Interviewer: The target is an IS6 family transposase from Enterobacterales, possibly just one domain: MNPFKGRHFQRDIILWAVRWYCKYGISYRELQEMLAERGVNVDHSTIYRWVQRYAPEMEKRLRWVLA

The starting design is an antibody Fv, numbered sequentially along each chain: VH: QVQLVQSGAEVKKPGASVKVSCKGSGYIFADYATHWVRQAPGQRLEWIGEIFESLEVVRYNQKFKGRVTLTVDISASTAYMELSSLRSEDTAVYYCARFNLFTNNFDIWGQGTLVTVSS VL: DVVMTQSPLSLPVTPGEPASISCRSSQSLLDSFGNSLLNWYLQKPGQSPQLLIYGASNRYSGVPDRFSGSGSGTDFTLKISRVEAEDVGVYYCMQDLGDVITFGQGTKVEIK

Predicted structure:
């Protein structure tokens, strides 16, 4: 299944990558390969920046709920 | 034609609040973060914060934390910046800008909104 | 915050001549993978900023070949090989390491 078919392409890609990294610990290089298989060409350094930028805020909200 | 259109100029007194709107068109608004940047007369550009509503993320420059609130009305494709407890040094042109997270830059800017704070 | 310092702050140029603008950061702008997270914007008189260069050296779509960016880490240069009248305005460098975004003071390019 290609989860990136649809209108919210950038949002969905970022959300997918951050979730896979945070939940399963998939490396940035493996995420790059997985995205490439789905037609999204983005360097692993870009994925790293998405995680650094958004994971702390997303984690903060989820940690409150899970506590 | 991708564009961001901002609300008109505002004149405010110290201690008041201002709310600037930024309407996006020609693209899927929910798919991008919207950032806010200001420029006081003769000064450099200064980042205020970002909102990526569909990711439920809001980030603020610490300098403005507590005085600035960023919101989005997705159905109207409109971002809002509200700045409270205005001071004369808040006199500036306020810009909204679309951020491209693939290339890490501001690729589309609004036309700017002049906010003048004077007694 | 990362401090961005541009020089010169004012750059009068003769049309057809080259121009060079320097930007220095107080911290390295290299990410863990060796990319320099520096952008250049031009703000023409009475207009909002427009993107010229991202990632230190990549021209944005539609930006003429006479604009080039170079440098890495803390020292960066924007060059205009042959200045045209439409190139006047204020040039800003910008960093985005993922925290607070900061800009240089600007370099005003004007025809003399």
């Amino acid at each position: 299944m290609n989860p990136f078919k649809g209108r919210h392409f950038q949002r969905d890609i970022i959300l997918w990558a951050v979730r896979w990294y945070c939940k399963y610990g998939i490396s940035y290089r493996e995420l790059q390969e997985m995205l490439a298989e789905r037609g999204v060409n983005v360097d692993h350094s870009t994925i790293y920046r998405w995680v650094q930028r958004y994971a702390p805020e997303m984690e903060k909200r989820l940690r409150w709920v899970l506590a | 034609q991708v564009q961001l259109v901002q609300s008109g100029a505002e004149v405010k007194k110290p201690g008041a609040s201002v709310k600037v709107s930024c309407k996006g068109s020609g693209y899927i608004f929910a798919d991008y973060a919207t950032h806010w940047v200001r420029q006081a007369p003769g000064q450099r550009l200064e980042w205020i914060g970002e909102i990526f509503e569909s990711l439920e993320v809001v980030r603020y420059n610490q300098k403005f934390k507590g005085r600035v609130t960023l919101t989005v009305d997705i159905s109207a494709s409109t971002a809002y910046m509200e700045l409270s407890s205005l001071r004369s040094e808040d006199t500036a042109v306020y810009y909204c800008a679309r951020f491209n997270l693939f290339t890490n830059n501001f690729d589309i800017w609004g036309q700017g909104t002049l906010v003048t704070v004077s007694s | 915050d990362v401090v961005m310092t541009q020089s010169p702050l004012s750059l009068p140029v003769t049309p057809g001549e080259p121009a060079s603008i320097s930007c220095r950061s107080s911290q390295s702008l290299l990410d863990s993978f060796g990319n320099s997270l520096l952008n250049w914007y031009l703000q023409k008189p009475g207009q909002s900023p427009q993107l010229l260069i991202y990632g230190a050296s990549n021209r944005y779509s539609g930006v003429p070949d006479r604009f080039s960016g170079s440098g890495s880490g803390t020292d960066f240069t924007l060059k205009i090989s042959r200045v045209e009248a439409e190139d006047v305005g204020v040039y800003y460098c910008m960093q985005d390491l993922g925290d607070v975004i900061t800009f240089g003071q600007g370099t005003k390019v004007e025809i003399k």

How does it sit on the target?

Designer: Every structure and binding outcome here is computed, not measured. Heavy CDR-H1 lies against target R7 to R11, CDR-H2 spans target R11, Y54 and R61, and CDR-H3 settles around target W50 and R53. The light chain meets the helix running through target H44 to R53.

Interviewer: Is the light D31Y variant a stronger or weaker binder than the parent sequence, meaning the best design so far?

Designer: Weaker, by prediction. Light D31, in CDR-L1, forms a salt bridge with target R49. Tyrosine removes the charge, which may explain the loss, but the variant cannot be placed reliably, so its contacts are unknown.

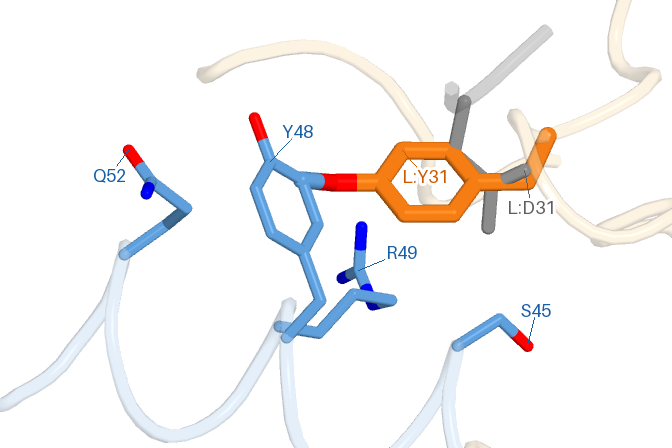
Light D31Y near target Y48 and R49, with the old side chain gray, the new one orange and target residues blue. The close-ups each come from a single predicted structure, whose polar contacts are dashed; the text goes by what most predictions agree on, which may be fewer bonds.

Interviewer: Does heavy D31T strengthen or weaken the complex?

Designer: It weakens the modelled complex. This CDR-H1 aspartate rests against target H8 and Q10 and hydrogen-bonds to the backbone of Q10 and R11. Threonine probably cannot reproduce the carboxylate's hold, though there is no trustworthy structure to confirm that.

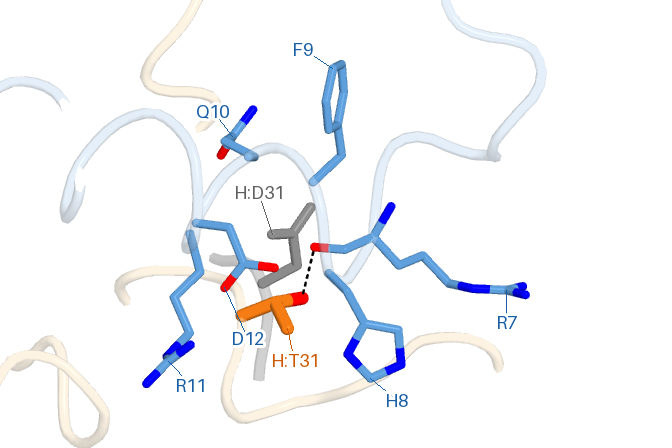
Heavy D31T beside target H8, Q10 and R11.

Interviewer: What is the effect of heavy V57I on binding?

Designer: Neutral, as computed. Both side chains lie against target Y54 and E57 from CDR-H2. The extra carbon seems to fit without finding a new partner, and valine stays.

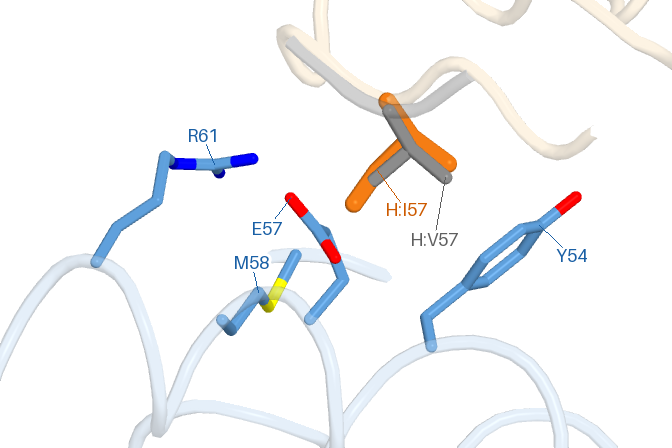
Heavy V57I beside target Y54 and E57.

Interviewer: How would you characterise the effect of heavy L101N?

Designer: Favourable: predicted binding improves, and the substitution joins the parent sequence. In CDR-H3, leucine touches target I14, W50, R53 and Y54, with a backbone hydrogen bond to W50. Asparagine keeps all but the R53 contact and adds a hydrogen bond to Y54, so a small amide may suit the polar edge of this aromatic patch. Elsewhere, heavy F52 gains contact with target I14, while heavy E50 loses its salt bridge to target R53.

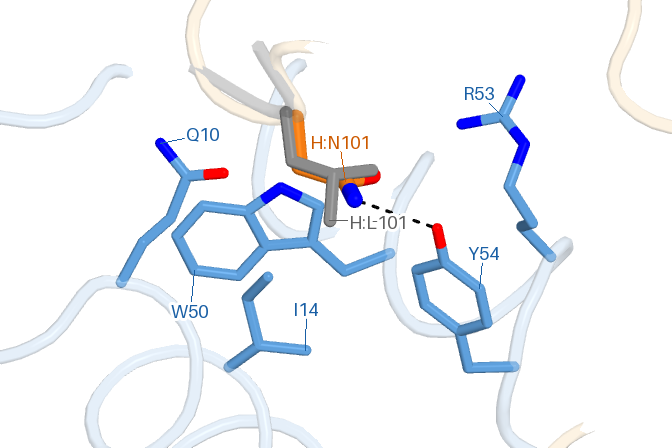
Heavy L101N among target I14, W50, R53 and Y54.

Interviewer: How would binding shift if the binder took on heavy E56D?

Designer: It is not expected to shift, so glutamate stays. Either CDR-H2 residue contacts target R61 and hydrogen-bonds to it through the backbone. Aspartate adds a salt bridge to R61, a reminder that a new charge pair need not bring a net gain.

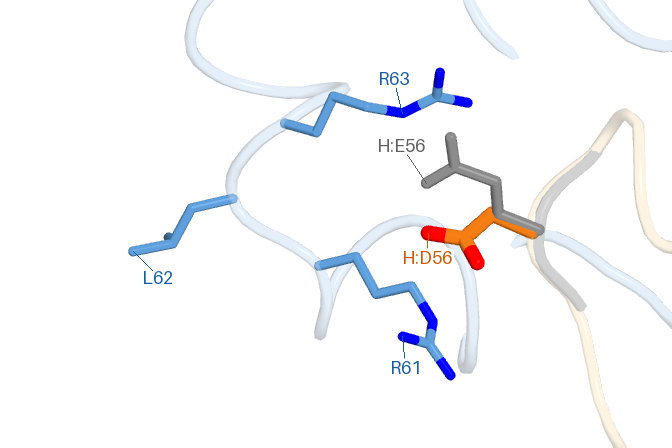
Heavy E56D beside target R61.

Interviewer: Is heavy N104F predicted to strengthen or weaken binding?

Designer: It is predicted to strengthen it, and is carried forward. The CDR-H3 asparagine touches target R49 and hydrogen-bonds to R53. Phenylalanine gives up that bond and lies across target T46, R49 and W50, where broader nonpolar packing plausibly outweighs the loss. Among other shifts, heavy L55 reaches target I14 and heavy E50 lets go of target Y54.

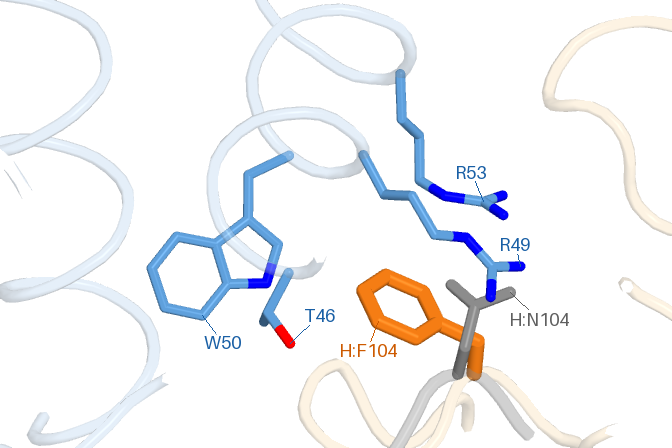
Heavy N104F among target T46, R49, W50 and R53.

Interviewer: Is the heavy F104M variant a stronger or weaker binder than the parent sequence?

Designer: Neither; it is predicted to be about on par. Methionine covers target T46, R49 and W50 as phenylalanine does, while heavy F102 picks up target I13 and V40. A flexible hydrophobic chain can apparently stand in for the ring. The parent sequence keeps phenylalanine.

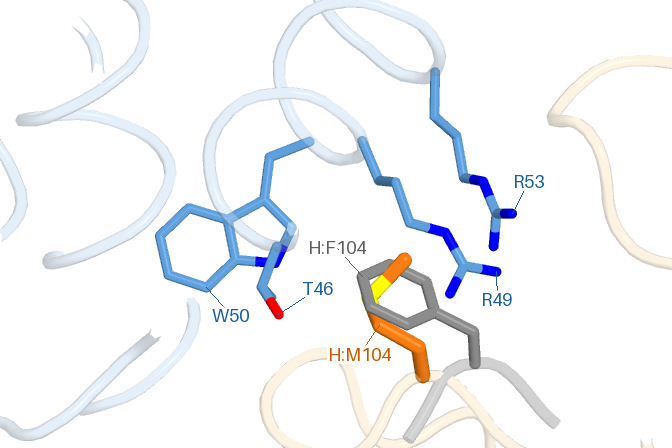
Heavy F104M against target T46, R49 and W50.

Interviewer: Does heavy D31L strengthen or weaken the complex?

Designer: It greatly weakens it in the prediction. Aspartate now touches target H8, F9 and Q10 and hydrogen-bonds to the backbone from F9 to R11. Leucine only leans on F9 and R11, and heavy I28 loses target R7. The likely cost is that a hydrocarbon side chain cannot accept those hydrogen bonds.

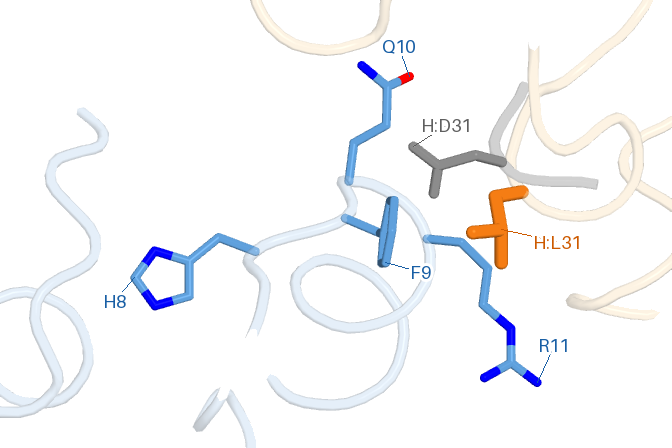
Heavy D31L beside target H8, F9, Q10 and R11.

Interviewer: What is the effect of light S32N on binding?

Designer: Neutral, by prediction, and serine stays. Either residue only grazes target Y48 from CDR-L1, so this position probably lies too near the rim for the swap to matter.

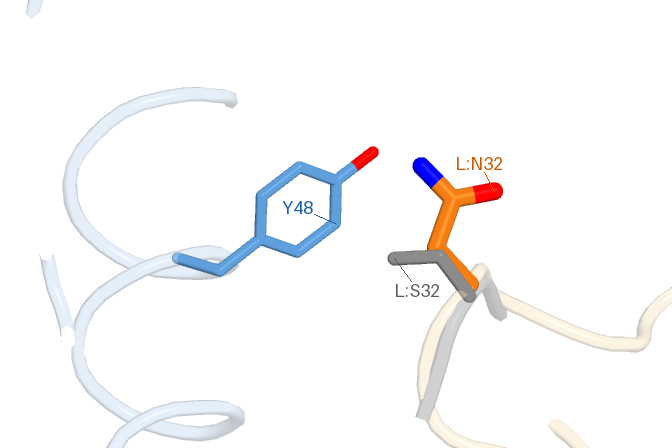
Light S32N near target Y48.

Interviewer: Characterise the effect of heavy S54A.

Designer: Favourable: modelled binding improves, and alanine enters the parent sequence. This CDR-H2 position stays against target R11 but loses its backbone hydrogen bond to it. CDR-H1 also resettles. Heavy D31 gains a salt bridge to target R11 while releasing H8 and its bond to the F9 backbone, heavy A30 meets R11, and heavy I28 moves from target R7 to F9. The benefit may come from that rearrangement more than from alanine's own contact.

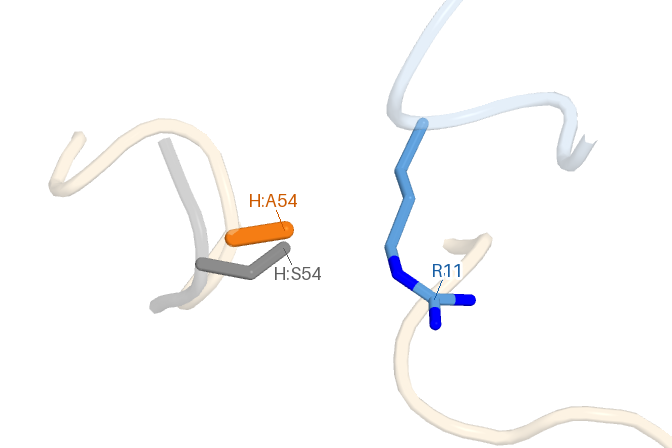
Heavy S54A beside target R11.

Interviewer: How would binding shift with heavy D31A?

Designer: It is expected to weaken sharply. Aspartate contacts target F9 and Q10 and holds R11 by both backbone and charge. A methyl group can supply neither polar interaction, which is the probable cause, although no dependable binding arrangement emerges for this variant.

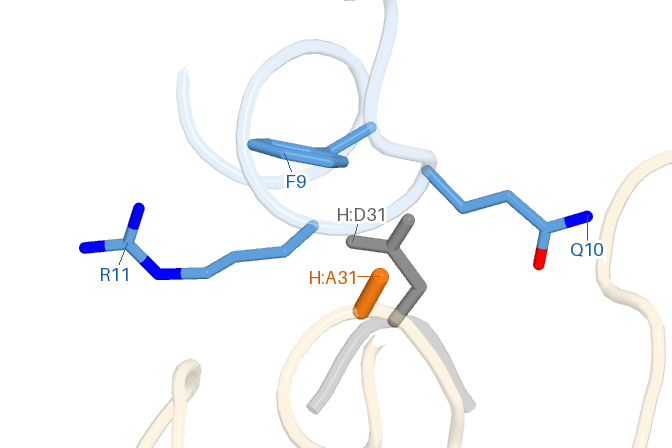
Heavy D31A near target F9, Q10 and R11.

Interviewer: Is heavy Y32F predicted to strengthen or weaken binding?

Designer: It is predicted to weaken it. The CDR-H1 tyrosine only brushes target Q10, whereas phenylalanine sits against it, and heavy N100 and N101 gain hydrogen bonds to Q10. However, target R11 loses its heavy D31 salt bridge and heavy A30 contact, and heavy F52 leaves target I14. Those losses seem to outweigh the gains.

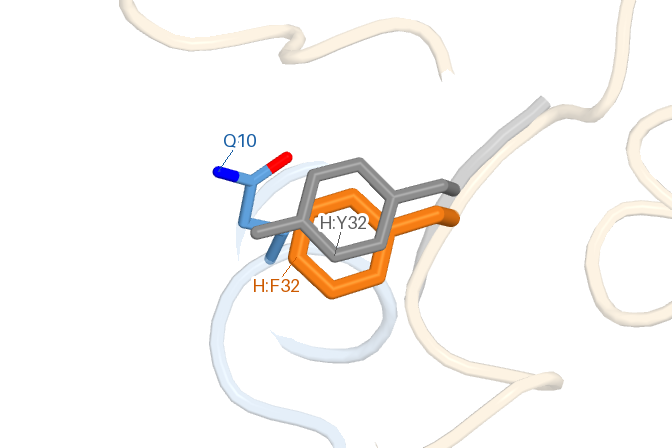
Heavy Y32F beside target Q10.

Interviewer: Is the heavy F104L variant a stronger or weaker binder than the parent sequence?

Designer: Much weaker, as modelled. Leucine keeps target R49 but misses T46 and W50, and new hydrogen bonds elsewhere, to target Q10 and Q52, do not compensate. Hydrophobicity alone appears insufficient: branched leucine may lack the reach of phenylalanine or methionine.

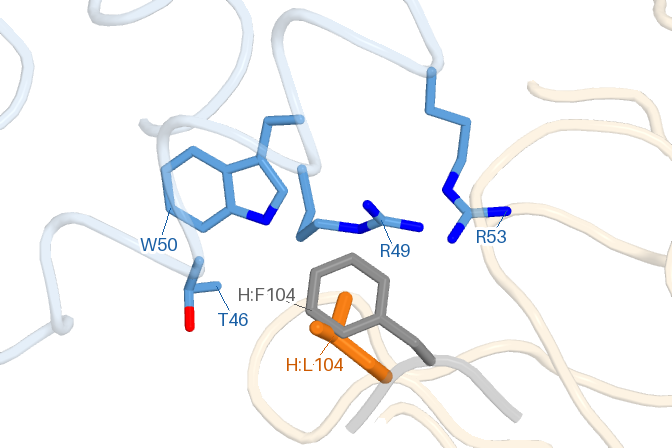
Heavy F104L near target T46, R49 and W50.

Interviewer: Does heavy F104W strengthen or weaken the complex?

Designer: It weakens the predicted complex severely. Tryptophan lies against target R49 and R53, abandoning T46 and W50, and the salt bridge from heavy D31 to target R11 disappears. The double ring is perhaps too bulky to sit where phenylalanine does.

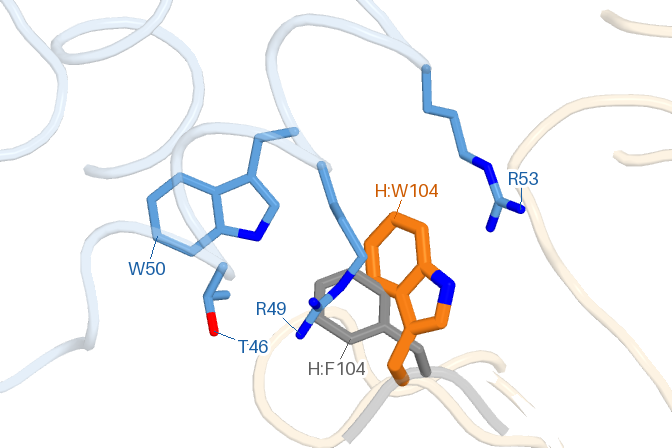
Heavy F104W among target T46, R49, W50 and R53.

Interviewer: How does heavy F104T affect binding?

Designer: Negatively, and by a large computed margin. Threonine merely skims target R49 and R53, presumably being too short to cover T46 and W50. Heavy E50 regains target Y54, but the heavy D31 salt bridge is lost, as is the contact of heavy L55 with target M58.

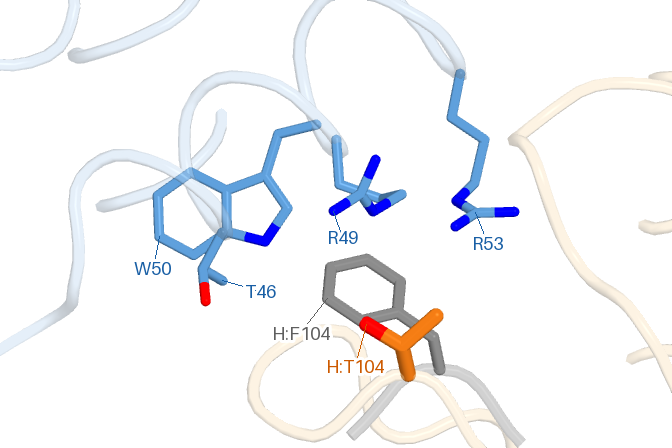
Heavy F104T near target T46, R49, W50 and R53.

Interviewer: How would you characterise heavy A30Y?

Designer: Unfavourable: predicted binding suffers. Both residues touch target R11 from CDR-H1, and the variant even adds contacts, such as heavy F102 with target V42. But heavy D31 loses its salt bridge to R11, suggesting that a large neighbour disturbs the pairing.

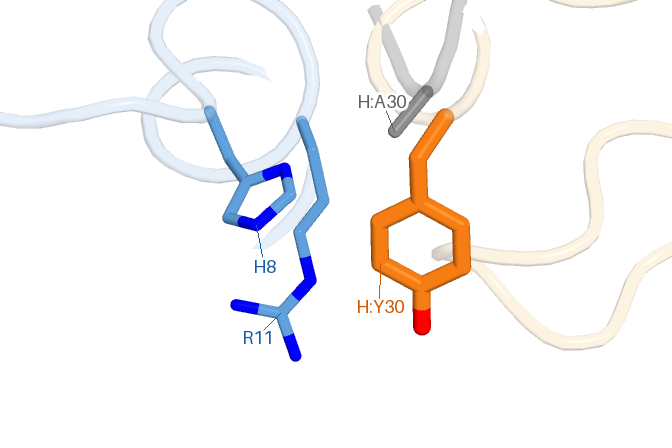
Heavy A30Y near target H8 and R11.

Interviewer: How would binding shift if the binder took on heavy F104N?

Designer: It is expected to weaken greatly. The original asparagine touches and hydrogen-bonds to target R49 but does not cover T46 or W50. Target R11 also loses heavy A30 and the heavy D31 salt bridge. A polar link to arginine seems a poor substitute for phenylalanine's packing.

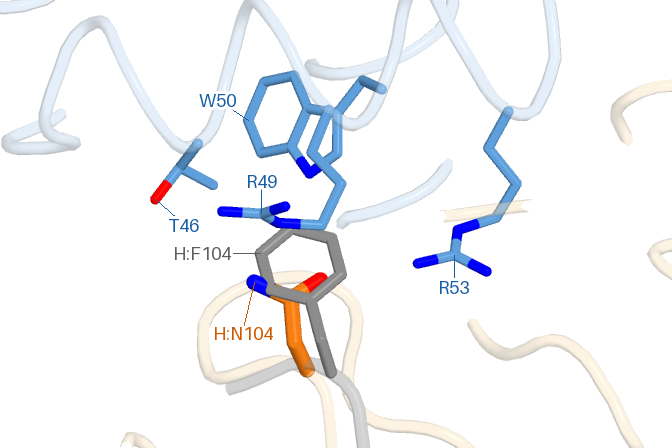
Heavy F104N near target T46, R49 and W50.

Interviewer: Which design comes out best overall?

Designer: The one carrying heavy S54A, L101N and N104F: VH: QVQLVQSGAEVKKPGASVKVSCKGSGYIFADYATHWVRQAPGQRLEWIGEIFEALEVVRYNQKFKGRVTLTVDISASTAYMELSSLRSEDTAVYYCARFNNFTFNFDIWGQGTLVTVSS VL: DVVMTQSPLSLPVTPGEPASISCRSSQSLLDSFGNSLLNWYLQKPGQSPQLLIYGASNRYSGVPDRFSGSGSGTDFTLKISRVEAEDVGVYYCMQDLGDVITFGQGTKVEIK

It is predicted to bind far better than the starting design, with moderate confidence in the modelled interface.

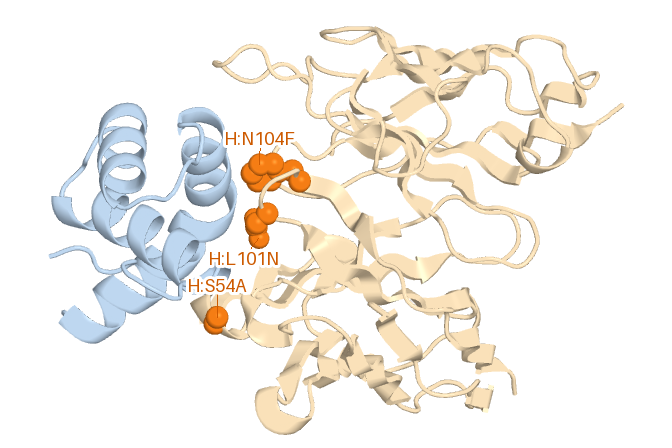
The whole final complex, with the target pale blue, the binder pale orange and heavy S54A, L101N and N104F as orange spheres.

Interviewer: What does this target want from a binder?

Designer: The predictions favour a hydrophobic side chain at heavy 104 that spans target T46, R49 and W50, meaning phenylalanine or methionine. At heavy 101 they prefer asparagine to leucine, probably because it packs while hydrogen-bonding to target Y54. Around target R11 they favour aspartate at heavy 31, small alanines at heavy 30 and 54, and tyrosine at heavy 32. Heavy F52, L55 and F102 and light F33 supply further packing, and heavy E50 and light D96 pair with target R53, though no variant tests these positions.

The predictions argue most strongly against nonpolar replacements for heavy D31 and against short, branched or oversized side chains at heavy 104. Threonine at heavy 31 and tyrosine at light 31 are also disfavoured, while modest swaps at heavy 56, heavy 57 and light 32 make little difference. Be wary of contacts gained elsewhere at the expense of the hold on target R11 or the packing across T46 and W50.